The starting design was a 118-residue nanobody (VHH) directed at a DUF1844 domain-containing protein from Nitrospirota, and it could not be placed on that target with confidence. All structures and binding outcomes described here were computed, and none was measured.

Target sequence: MAESDAAHQAPAFPVTFSSFVISLGSSSLMLMGEKLDPQQQAVPVNLPQAKEIIDLLSVLEEKTKGNLTSEEQTVLRDMLYALRMKYVSLSSGK

Starting design: EVQLQASGGGLVQPGGSLRLSCAASGIKYFILAMSWYRQAPGKQREVVATIASGGKIKYQDSVEGRFTISRDMAKNTVYLQMNSLKPEDTAVYFCNARVFLRDSRDYWGQGTQVTVSS

Folding the sequences together gives this model.
């Protein structure tokens, strides 16, 4: 069988379950006023959109129950805890 | 305890290449972004490249096209491939991880020296 073309490249950034969860969680944090890096400009807070992401991750937790590695389960559980705490803090301050 | 271990510095000729790596350990929360900074003698520390958790990459203008940041998510390791090095790239290079638990925090590695000279 022919060797693959040398011009084919691996993806620039691999997608795993954990990286997907962290990416979604980071987007929710940004919508709740967190900066993703030291030079990022703050975006306008948007609690409804931040909550939509929290709700999506909650659905994901339910749909993947019993089907995650120990590490994946920890990432998802801890992300949801952090997001929910931040969300409650911001929404209660109103 | 969070630790960042940077390595790969050295002495190179102009036009040469180096690959820096930075392994993060002890992290029990979420890495929002990993970055490389550099500090030349007598200058302020400046950001060189950042890779965010979603894969978004940002470079300082003076290194774009020459440097490439990448990340191994399974190892919590970030790399900086530095090509076409110039004397102006001489600096101590630091890796940074911005993490979140209850608030955002920055963690810094020890610097690694990069020297570009004839």
């Amino acid at each position: 069988m022919a060797e693959s073309d040398a011009a084919h490249q691996a993806p620039a950034f691999p997608v795993t379950f954990s990286s997907f969860v962290i990416s979604l969680g980071s987007s929710s944090l940004m919508l709740m006023g967190e900066k993703l890096d030291p030079q990022q400009q703050a975006v306008p807070v948007n609690l409804p959109q931040a909550k939509e992401i929290i709700d999506l991750l909650s659905v994901l937790e339910e749909k993947t129950k019993g089907n995650l590695t120990s590490e994946e389960q920890t990432v998802l559980r801890d992300m949801l805890y952090a997001l929910r705490m931040k969300y409650v803090s911001l929404s209660s301050g109103k | 305890e969070v630790q960042l271990q940077a390595s790969g510095g050295g002495l190179v000729q102009p036009g040469g290449s180096l690959r820096l790596s930075c392994a993060a350990s002890g992290i029990k929360y979420f890495i929002l972004a990993m970055s490389w900074y550099r500090q030349a003698p007598g200058k302020q520390r400046e950001v060189v490249a950042t890779i965010a958790s979603g894969g978004k990459i940002k470079y300082q203008d003076s290194v774009e096209g020459r440097f490439t940041i990448s990340r191994d998510m399974a190892k919590n390791t970030v790399y900086l491939q530095m090509n076409s090095l110039k004397p102006e790239d001489t600096a101590v290079y630091f890796c940074n991880a911005r993490v979140f638990l209850r608030d955002s925090r920055d963690y810094w590695g020890q610097g690694t020296q990069v020297t570009v000279s004839s």

Residues are numbered sequentially along each chain, not by an antibody scheme. All changes were made in the binder's complementarity-determining regions (CDRs).

## Candidate 1

Glycine 55 to methionine (CDR2) was paired with arginine 98 to asparagine (CDR3). As throughout the starting design, the original residues had no assignable contacts. The binder was predicted to be looser than the start, and its placement remained uncertain.

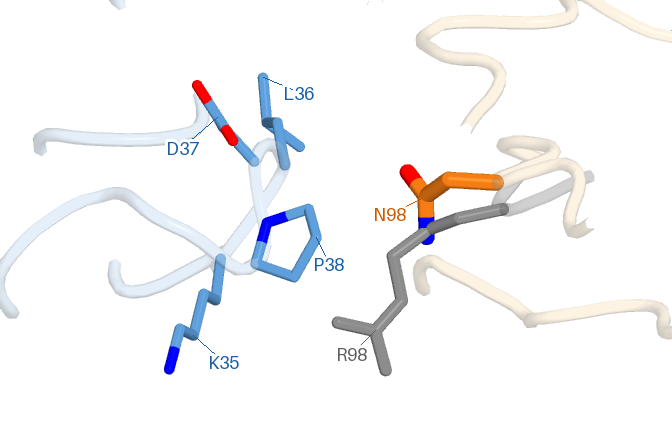
Arginine 98 to asparagine near target Lys35 to Pro38, with the old side chain gray, the new one orange and target residues blue. Throughout, dashed lines are the polar contacts of just the one model drawn; a bond that most other predictions lack is treated as absent in the text.

## Candidate 2

Leucine 32 to isoleucine moved a side-chain branch in CDR1, and serine 53 to tyrosine added a ring in CDR2. There was reason to expect weaker binding than with the starting design. No reliable pose emerged to explain why.

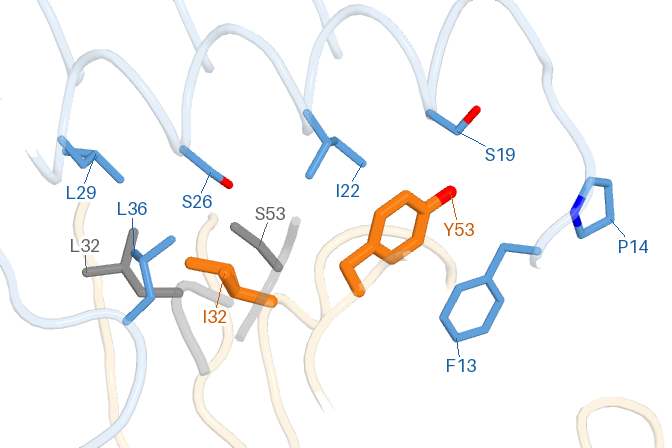
Leucine 32 to isoleucine and serine 53 to tyrosine, with target Phe13, Ile22, Ser26 and Leu36.

## Candidate 3

Lysine 58 to aspartate (CDR2) reversed one positive charge, and arginine 98 to phenylalanine (CDR3) removed another. Together they were a predicted loss for binding, although the role of charge could not be judged without a dependable pose.

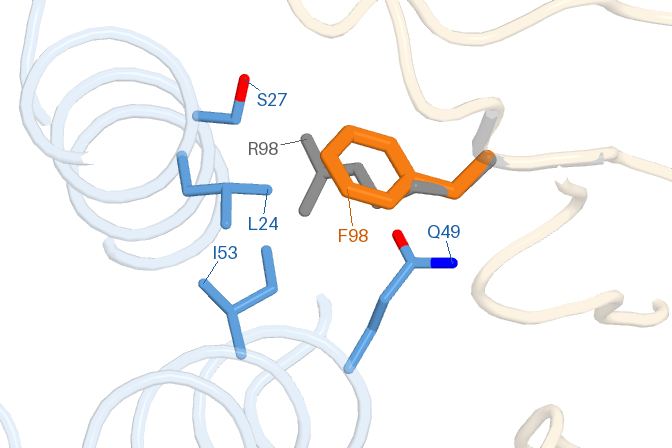
Arginine 98 to phenylalanine near target Leu24, Ser27, Gln49 and Ile53, with the old binder overlaid on the new pose.

## Candidate 4

Glycine 55 to tyrosine (CDR2) accompanied phenylalanine 100 to methionine (CDR3). In this variant, the binder's modelled hold on the target was weaker than at the start, and its contacts stayed unresolved.

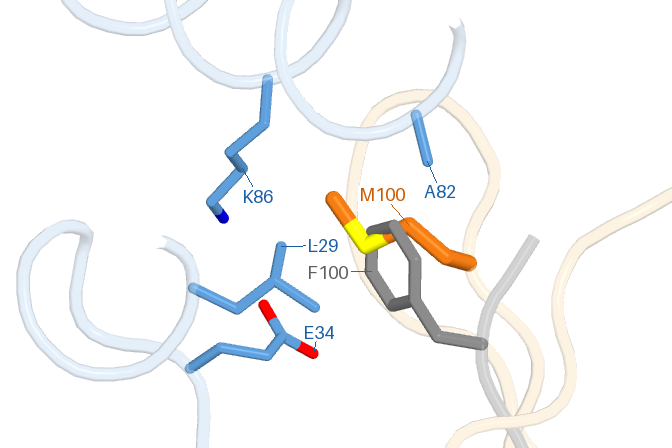
Phenylalanine 100 to methionine, with target Leu29, Glu34, Ala82 and Lys86.

## Candidate 5

Alanine 33 to valine (CDR1) and leucine 101 to isoleucine (CDR3) both introduced branching close to the backbone. The target was expected to find this binder a looser partner, for no identifiable structural reason.

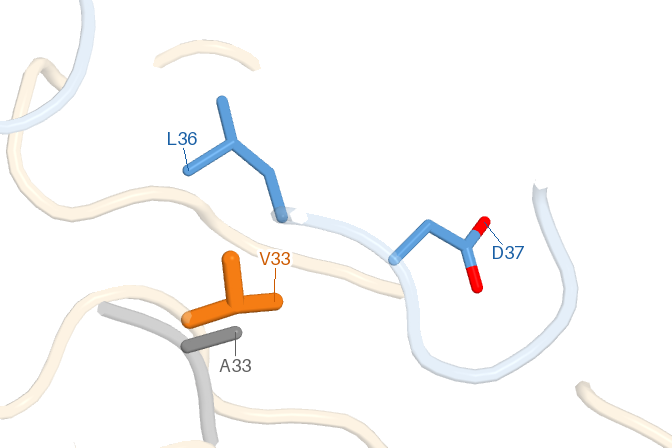
Alanine 33 to valine, with target Leu36 and Asp37.

## Candidate 6

Phenylalanine 30 to asparagine (CDR1) and glycine 54 to aspartate (CDR2) made both loops more polar. Recognition of the target was predicted to continue essentially unaltered. The pose was still unsettled, and neither change was kept.

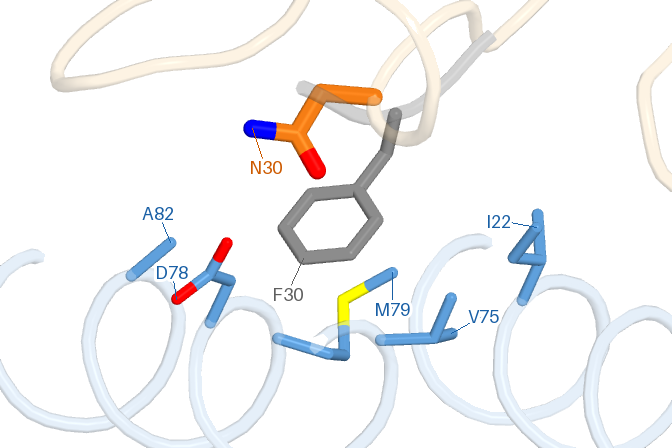
Phenylalanine 30 to asparagine, with target Ile22, Val75, Asp78 and Met79.

## Candidate 7

Glycine 54 to alanine added a methyl group in CDR2, and serine 104 to glutamate added a negative charge in CDR3. The binder was computed to be looser than the start, with no trustworthy contacts to interpret.

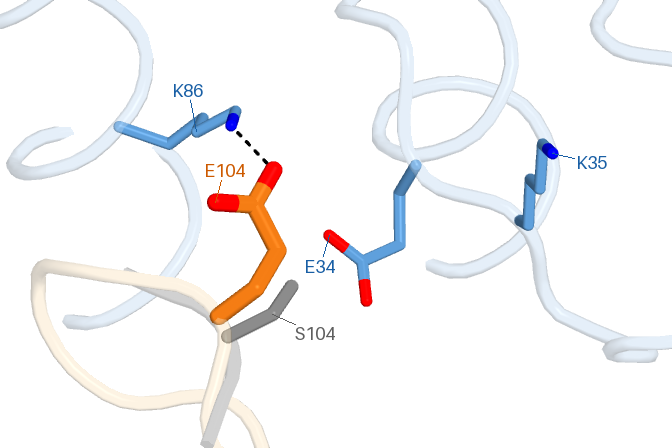
Serine 104 to glutamate, with target Glu34, Lys35 and Lys86.

## Candidate 8

Phenylalanine 30 to leucine (CDR1) was combined with glycine 55 to alanine (CDR2). Weaker binding was expected, and the placement remained doubtful. Every replacement of Gly55 had fared poorly, perhaps because its backbone flexibility mattered, but none was tested alone.

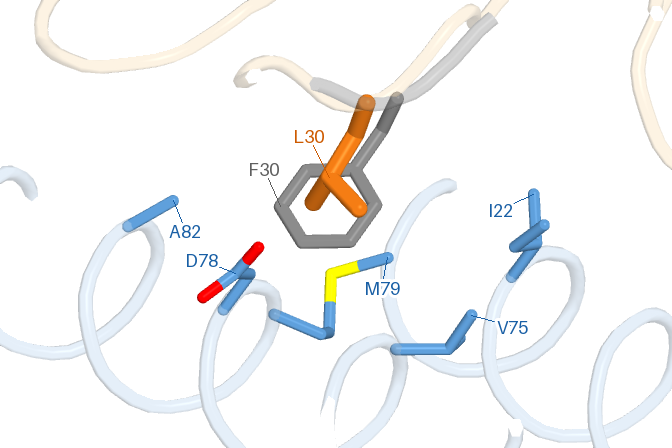
Phenylalanine 30 to leucine, with target Ile22, Val75, Asp78 and Met79.

## Candidate 9

Phenylalanine 30 to isoleucine exchanged a CDR1 ring for a smaller hydrophobic group. The change was roughly binding-neutral in the prediction and was not retained. The ring thus appeared dispensable, at least in this poorly placed binder.

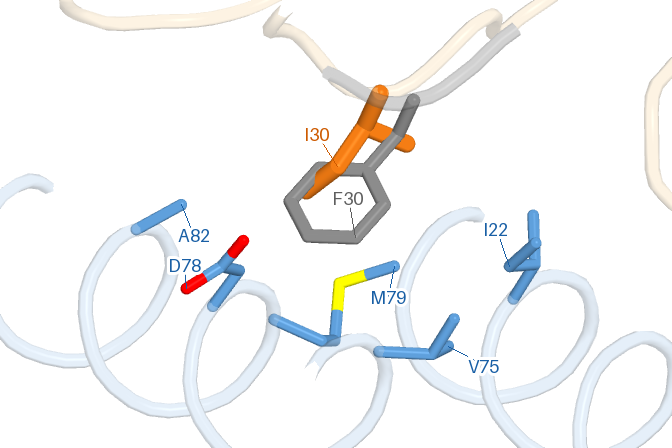
Phenylalanine 30 to isoleucine, with target Ile22, Val75, Asp78 and Met79.

## Candidate 10

Phenylalanine 30 to tyrosine added a hydroxyl in CDR1, while serine 104 to glycine removed a side chain in CDR3. The binder's predicted hold was weaker, and its uncertain pose offered no explanation.

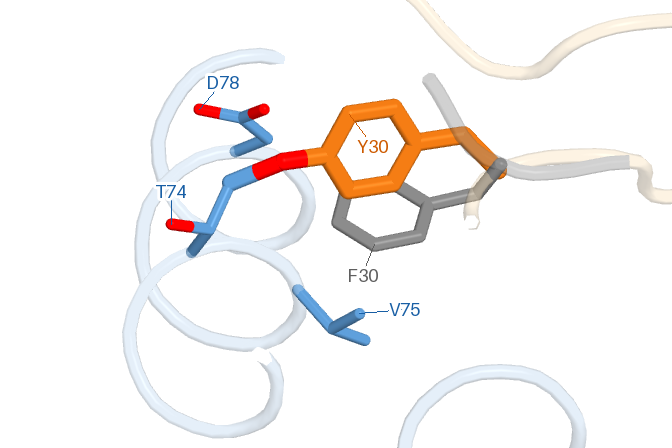
Phenylalanine 30 to tyrosine near target Thr74, Val75 and Asp78, with the old binder overlaid on the new pose.

## Candidate 11

Phenylalanine 30 to tyrosine was next paired with arginine 98 to tyrosine. The target was expected to find this a looser partner than the starting design, still the best design so far. Contacts again could not be assigned. All candidates lacking Arg98 had lost ground, though each carried a second change.

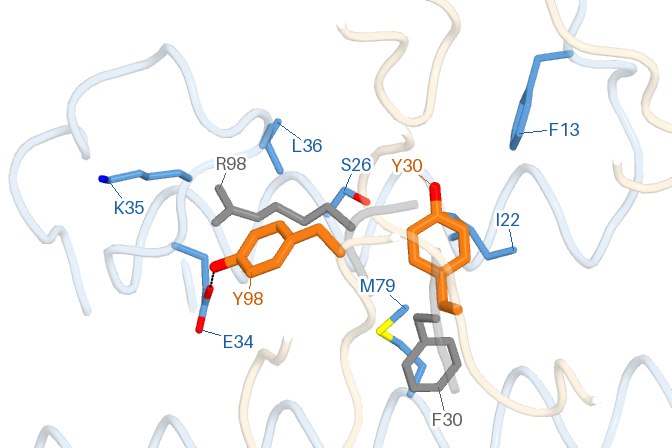
Phenylalanine 30 to tyrosine and arginine 98 to tyrosine, with target Ile22, Lys35, Leu36 and Met79.

## Candidate 12

Glycine 54 to asparagine (CDR2) and serine 104 to valine (CDR3) replaced two small residues with no established contacts. Recognition of the target was predicted to improve, and both changes were carried forward.

The binder now adopted a defined pose, with Val104 against target Glu34 and Asn54 just grazing target Phe13. Valine may have supplied a compact nonpolar surface for the carbon portion of the glutamate, but the two changes were not tested separately.

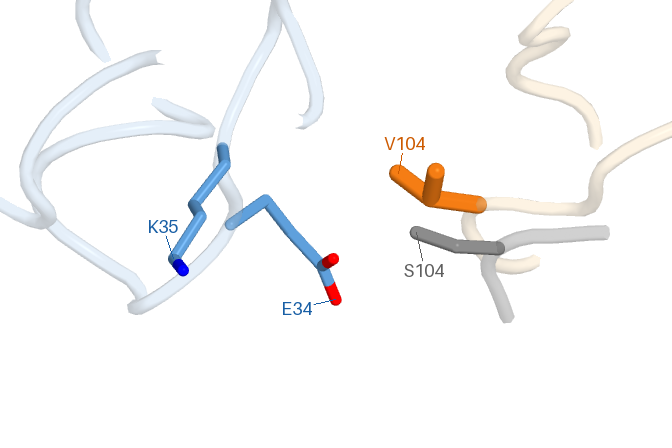
Serine 104 to valine, with target Glu34 and Lys35.

## Candidate 13

Alanine 52 to leucine (CDR2) and valine 104 to tyrosine (CDR3) enlarged residues that had, respectively, brushed target Phe13 and rested on target Glu34. The binder was predicted to be far looser than the best design so far. The defined pose was lost, suggesting that at least one site could not accommodate the extra bulk.

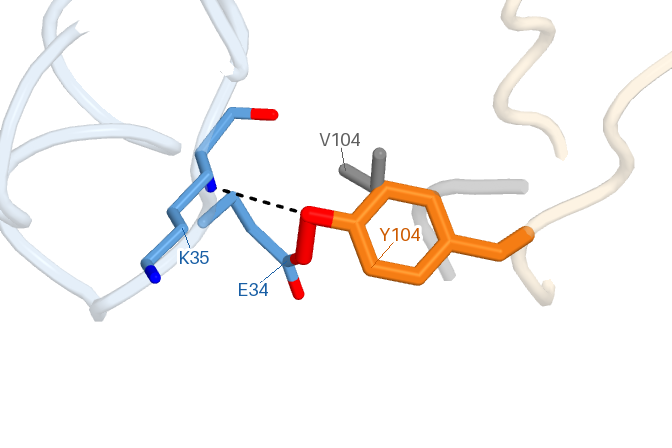
Valine 104 to tyrosine, with target Glu34 and Lys35.

## Candidate 14

Isoleucine 57 to tryptophan altered a CDR2 residue that lay against target Ala10 and Pro11. Binding was expected to be neither stronger nor weaker, and the change was dropped.

Trp57 reached target Glu3, Ser4 and His8, while binder Phe100 lost its packing against target Met79. The gains and losses may have cancelled, or contacts so near the target's N-terminus may have been worth little.

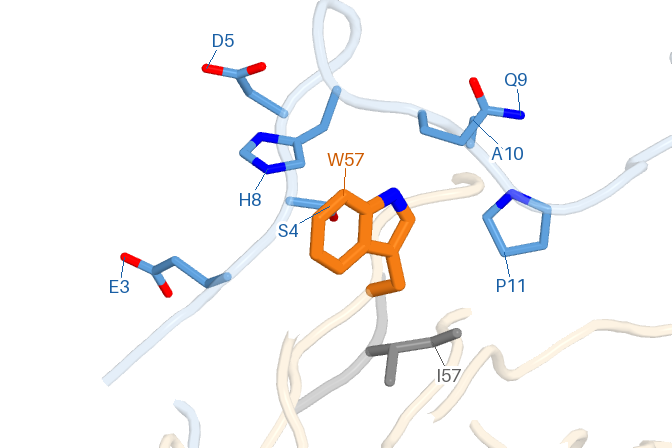
Isoleucine 57 to tryptophan, with target Glu3, Ser4, His8, Ala10 and Pro11.

## Candidate 15

Serine 53 to phenylalanine and isoleucine 57 to threonine both fell in CDR2. Ser53 had made only marginal contact with target Phe13 and Ser26, and Ile57 had leaned on target Ala10 and Pro11. The pair was a predicted gain for binding and was retained.

Phe53 packed against target Phe13, Ile22, Ser23 and Ser26, whereas Thr57 had no persistent contact. Binder Ala33 also gained contact with target Asp37. Covering a partly hydrophobic patch with an aromatic ring was the plausible benefit, although a contribution from threonine could not be excluded.

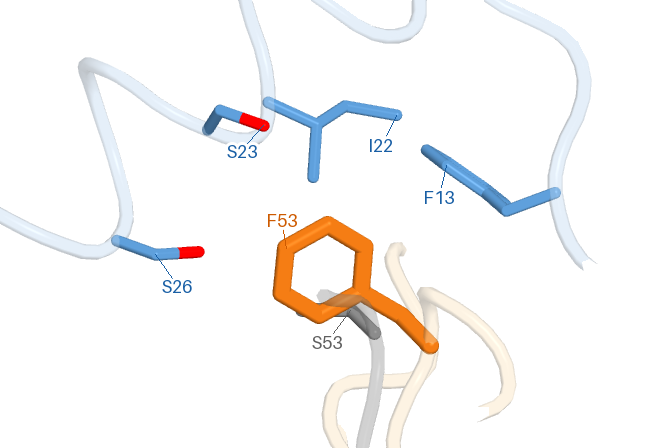
Serine 53 to phenylalanine, with target Phe13, Ile22, Ser23 and Ser26.

## Candidate 16

Phenylalanine 30 to isoleucine (CDR1) and phenylalanine 100 to leucine (CDR3) removed two rings facing the target's helices. Phe30 had contacted target Ile22, Val75 and Met79, and Phe100 had contacted target Leu29, Met79, Ala82 and Leu83. The binder's modelled hold was stronger, making this the best design so far.

Ile30 kept the same partners, Leu100 kept target Met79 and Ala82, and binder Arg98 gained packing against target Leu36. Smaller aliphatic groups may have let the loops seat more comfortably. Isoleucine alone had been neutral in candidate 9, but that background had no settled pose, so the credit could not be divided.

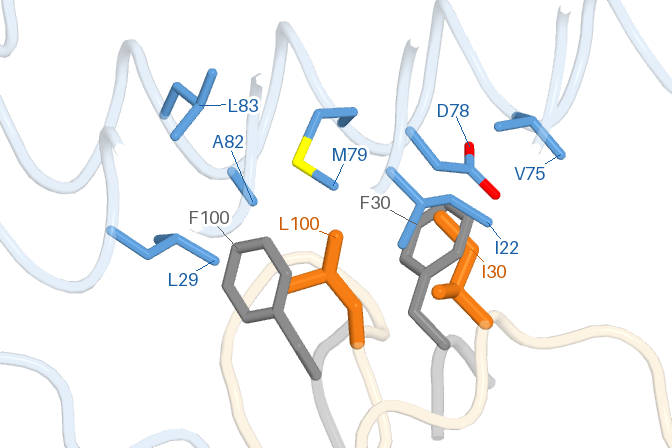
Phenylalanine 30 to isoleucine and phenylalanine 100 to leucine, with target Ile22, Leu29, Val75, Met79 and Ala82.

## Candidate 17

Asparagine 54 to methionine and lysine 58 to histidine were introduced in CDR2. Asn54 had only skimmed target Phe13. Lys58 had formed a salt bridge with target Asp37 and lain along target Gln39, hydrogen-bonding to its backbone. The target was expected to find this an essentially unchanged partner, and neither change was kept.

Met54 packed against target Phe13 and Ser23. His58 hydrogen-bonded to target Asp37 and contacted Asp37, Gln39 and Gln40, while binder Tyr37 lost contact with target Pro38. The new interactions may simply have offset those surrendered.

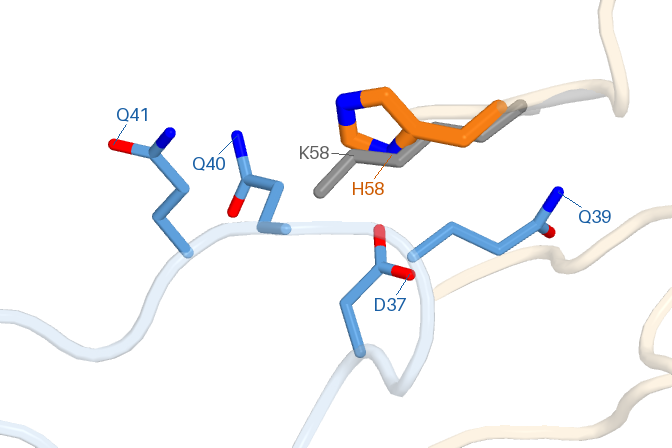
Lysine 58 to histidine, with target Asp37, Gln39, Gln40 and Gln41.

## Candidate 18

Alanine 33 to arginine (CDR1) was combined with lysine 58 to glutamine (CDR2). Ala33 had lightly touched target Leu36, and Lys58 had bonded to target Asp37 and Gln39. Recognition was predicted to deteriorate sharply, and the candidate was discarded.

Arg33 hydrogen-bonded to the backbone of target Leu36 and lay against Pro38, but Gln58 kept only packing with target Gln39. Binder Tyr37 lost target Pro38, and binder Thr50 lost its hydrogen bonds to target Gln39. The long arginine may have displaced this target loop just as the salt bridge securing it was removed.

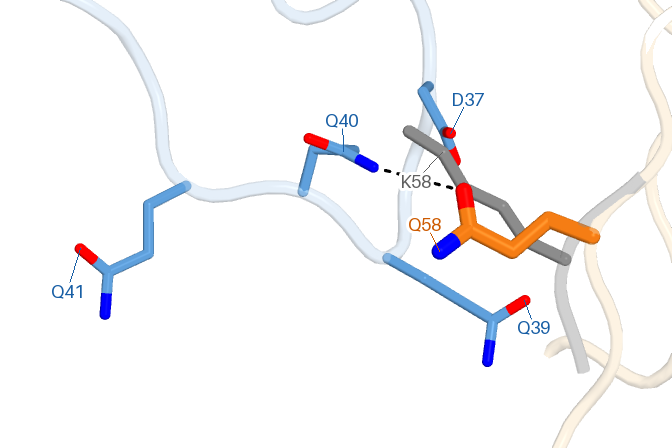
Lysine 58 to glutamine, with target Asp37, Gln39, Gln40 and Gln41.

## Candidate 19

Leucine 32 to phenylalanine enlarged a CDR1 residue that had scarcely reached target Ile22, Ser26 and Leu36. The binder was predicted to be tighter than the best design so far, and the change was kept.

Phe32 packed against target Leu29, Leu36 and Met79, and binder Val104 gained contact with target Leu36. Here the gain belonged to a single change, whose ring probably filled a hydrophobic space between the target's helices and the adjoining loop.

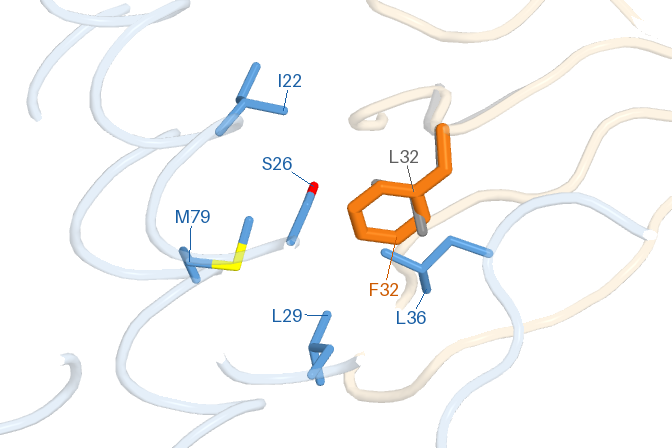
Leucine 32 to phenylalanine, with target Ile22, Ser26, Leu29, Leu36 and Met79.

## Final design and interface preferences

Candidate 19 was the best design overall, with a confidently modelled interface and far better predicted binding than the start. Its accumulated changes were Ile30, Phe32, Phe53, Asn54, Thr57, Leu100 and Val104.

Final design: EVQLQASGGGLVQPGGSLRLSCAASGIKYIIFAMSWYRQAPGKQREVVATIAFNGKTKYQDSVEGRFTISRDMAKNTVYLQMNSLKPEDTAVYFCNARVLLRDVRDYWGQGTQVTVSS

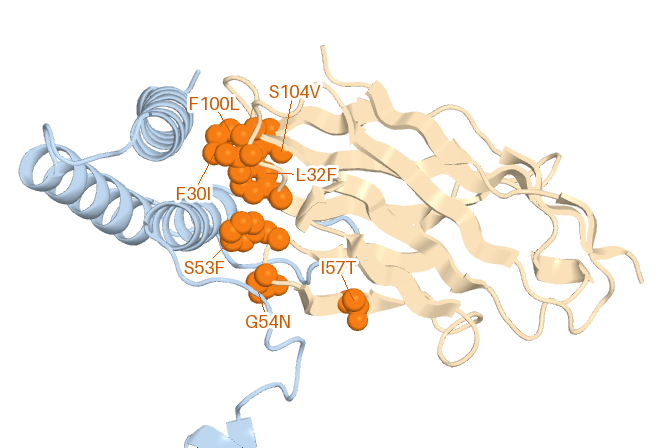
The final complex, with the target pale blue, the binder pale orange and side chains that differ from the start as orange spheres.

The predictions favored hydrophobic side chains matched in size to the target's helical face and nearby loops. Aromatic rings suited binder position 32, against target Leu29, Leu36 and Met79, and position 53, against target Phe13 and Ile22. Aliphatic groups suited position 30 (target Ile22 and Val75), position 100 (target Met79 and Ala82) and position 104 (target Leu29, Glu34 and Leu36).

Along the target loop from Lys35 to Gln39, the models favored hydrogen-bonding partners supported by packing. Binder Arg98 bonded to the backbone of target Lys35, and binder Thr50 and Lys58 bonded to target Gln39. Binder Ala33 rested against target Asp37, and framework Tyr37 and Val47 against target Pro38. On a helix, target Tyr81 formed a further hydrogen bond with binder Arg102.

The predictions argued most strongly against enlarging binder positions 52 and 104 together, and against combining arginine at 33 with glutamine at 58. More tentatively, they favored retaining Gly55 and Arg98. Reaching toward the target's N-terminus from position 57 brought no predicted benefit.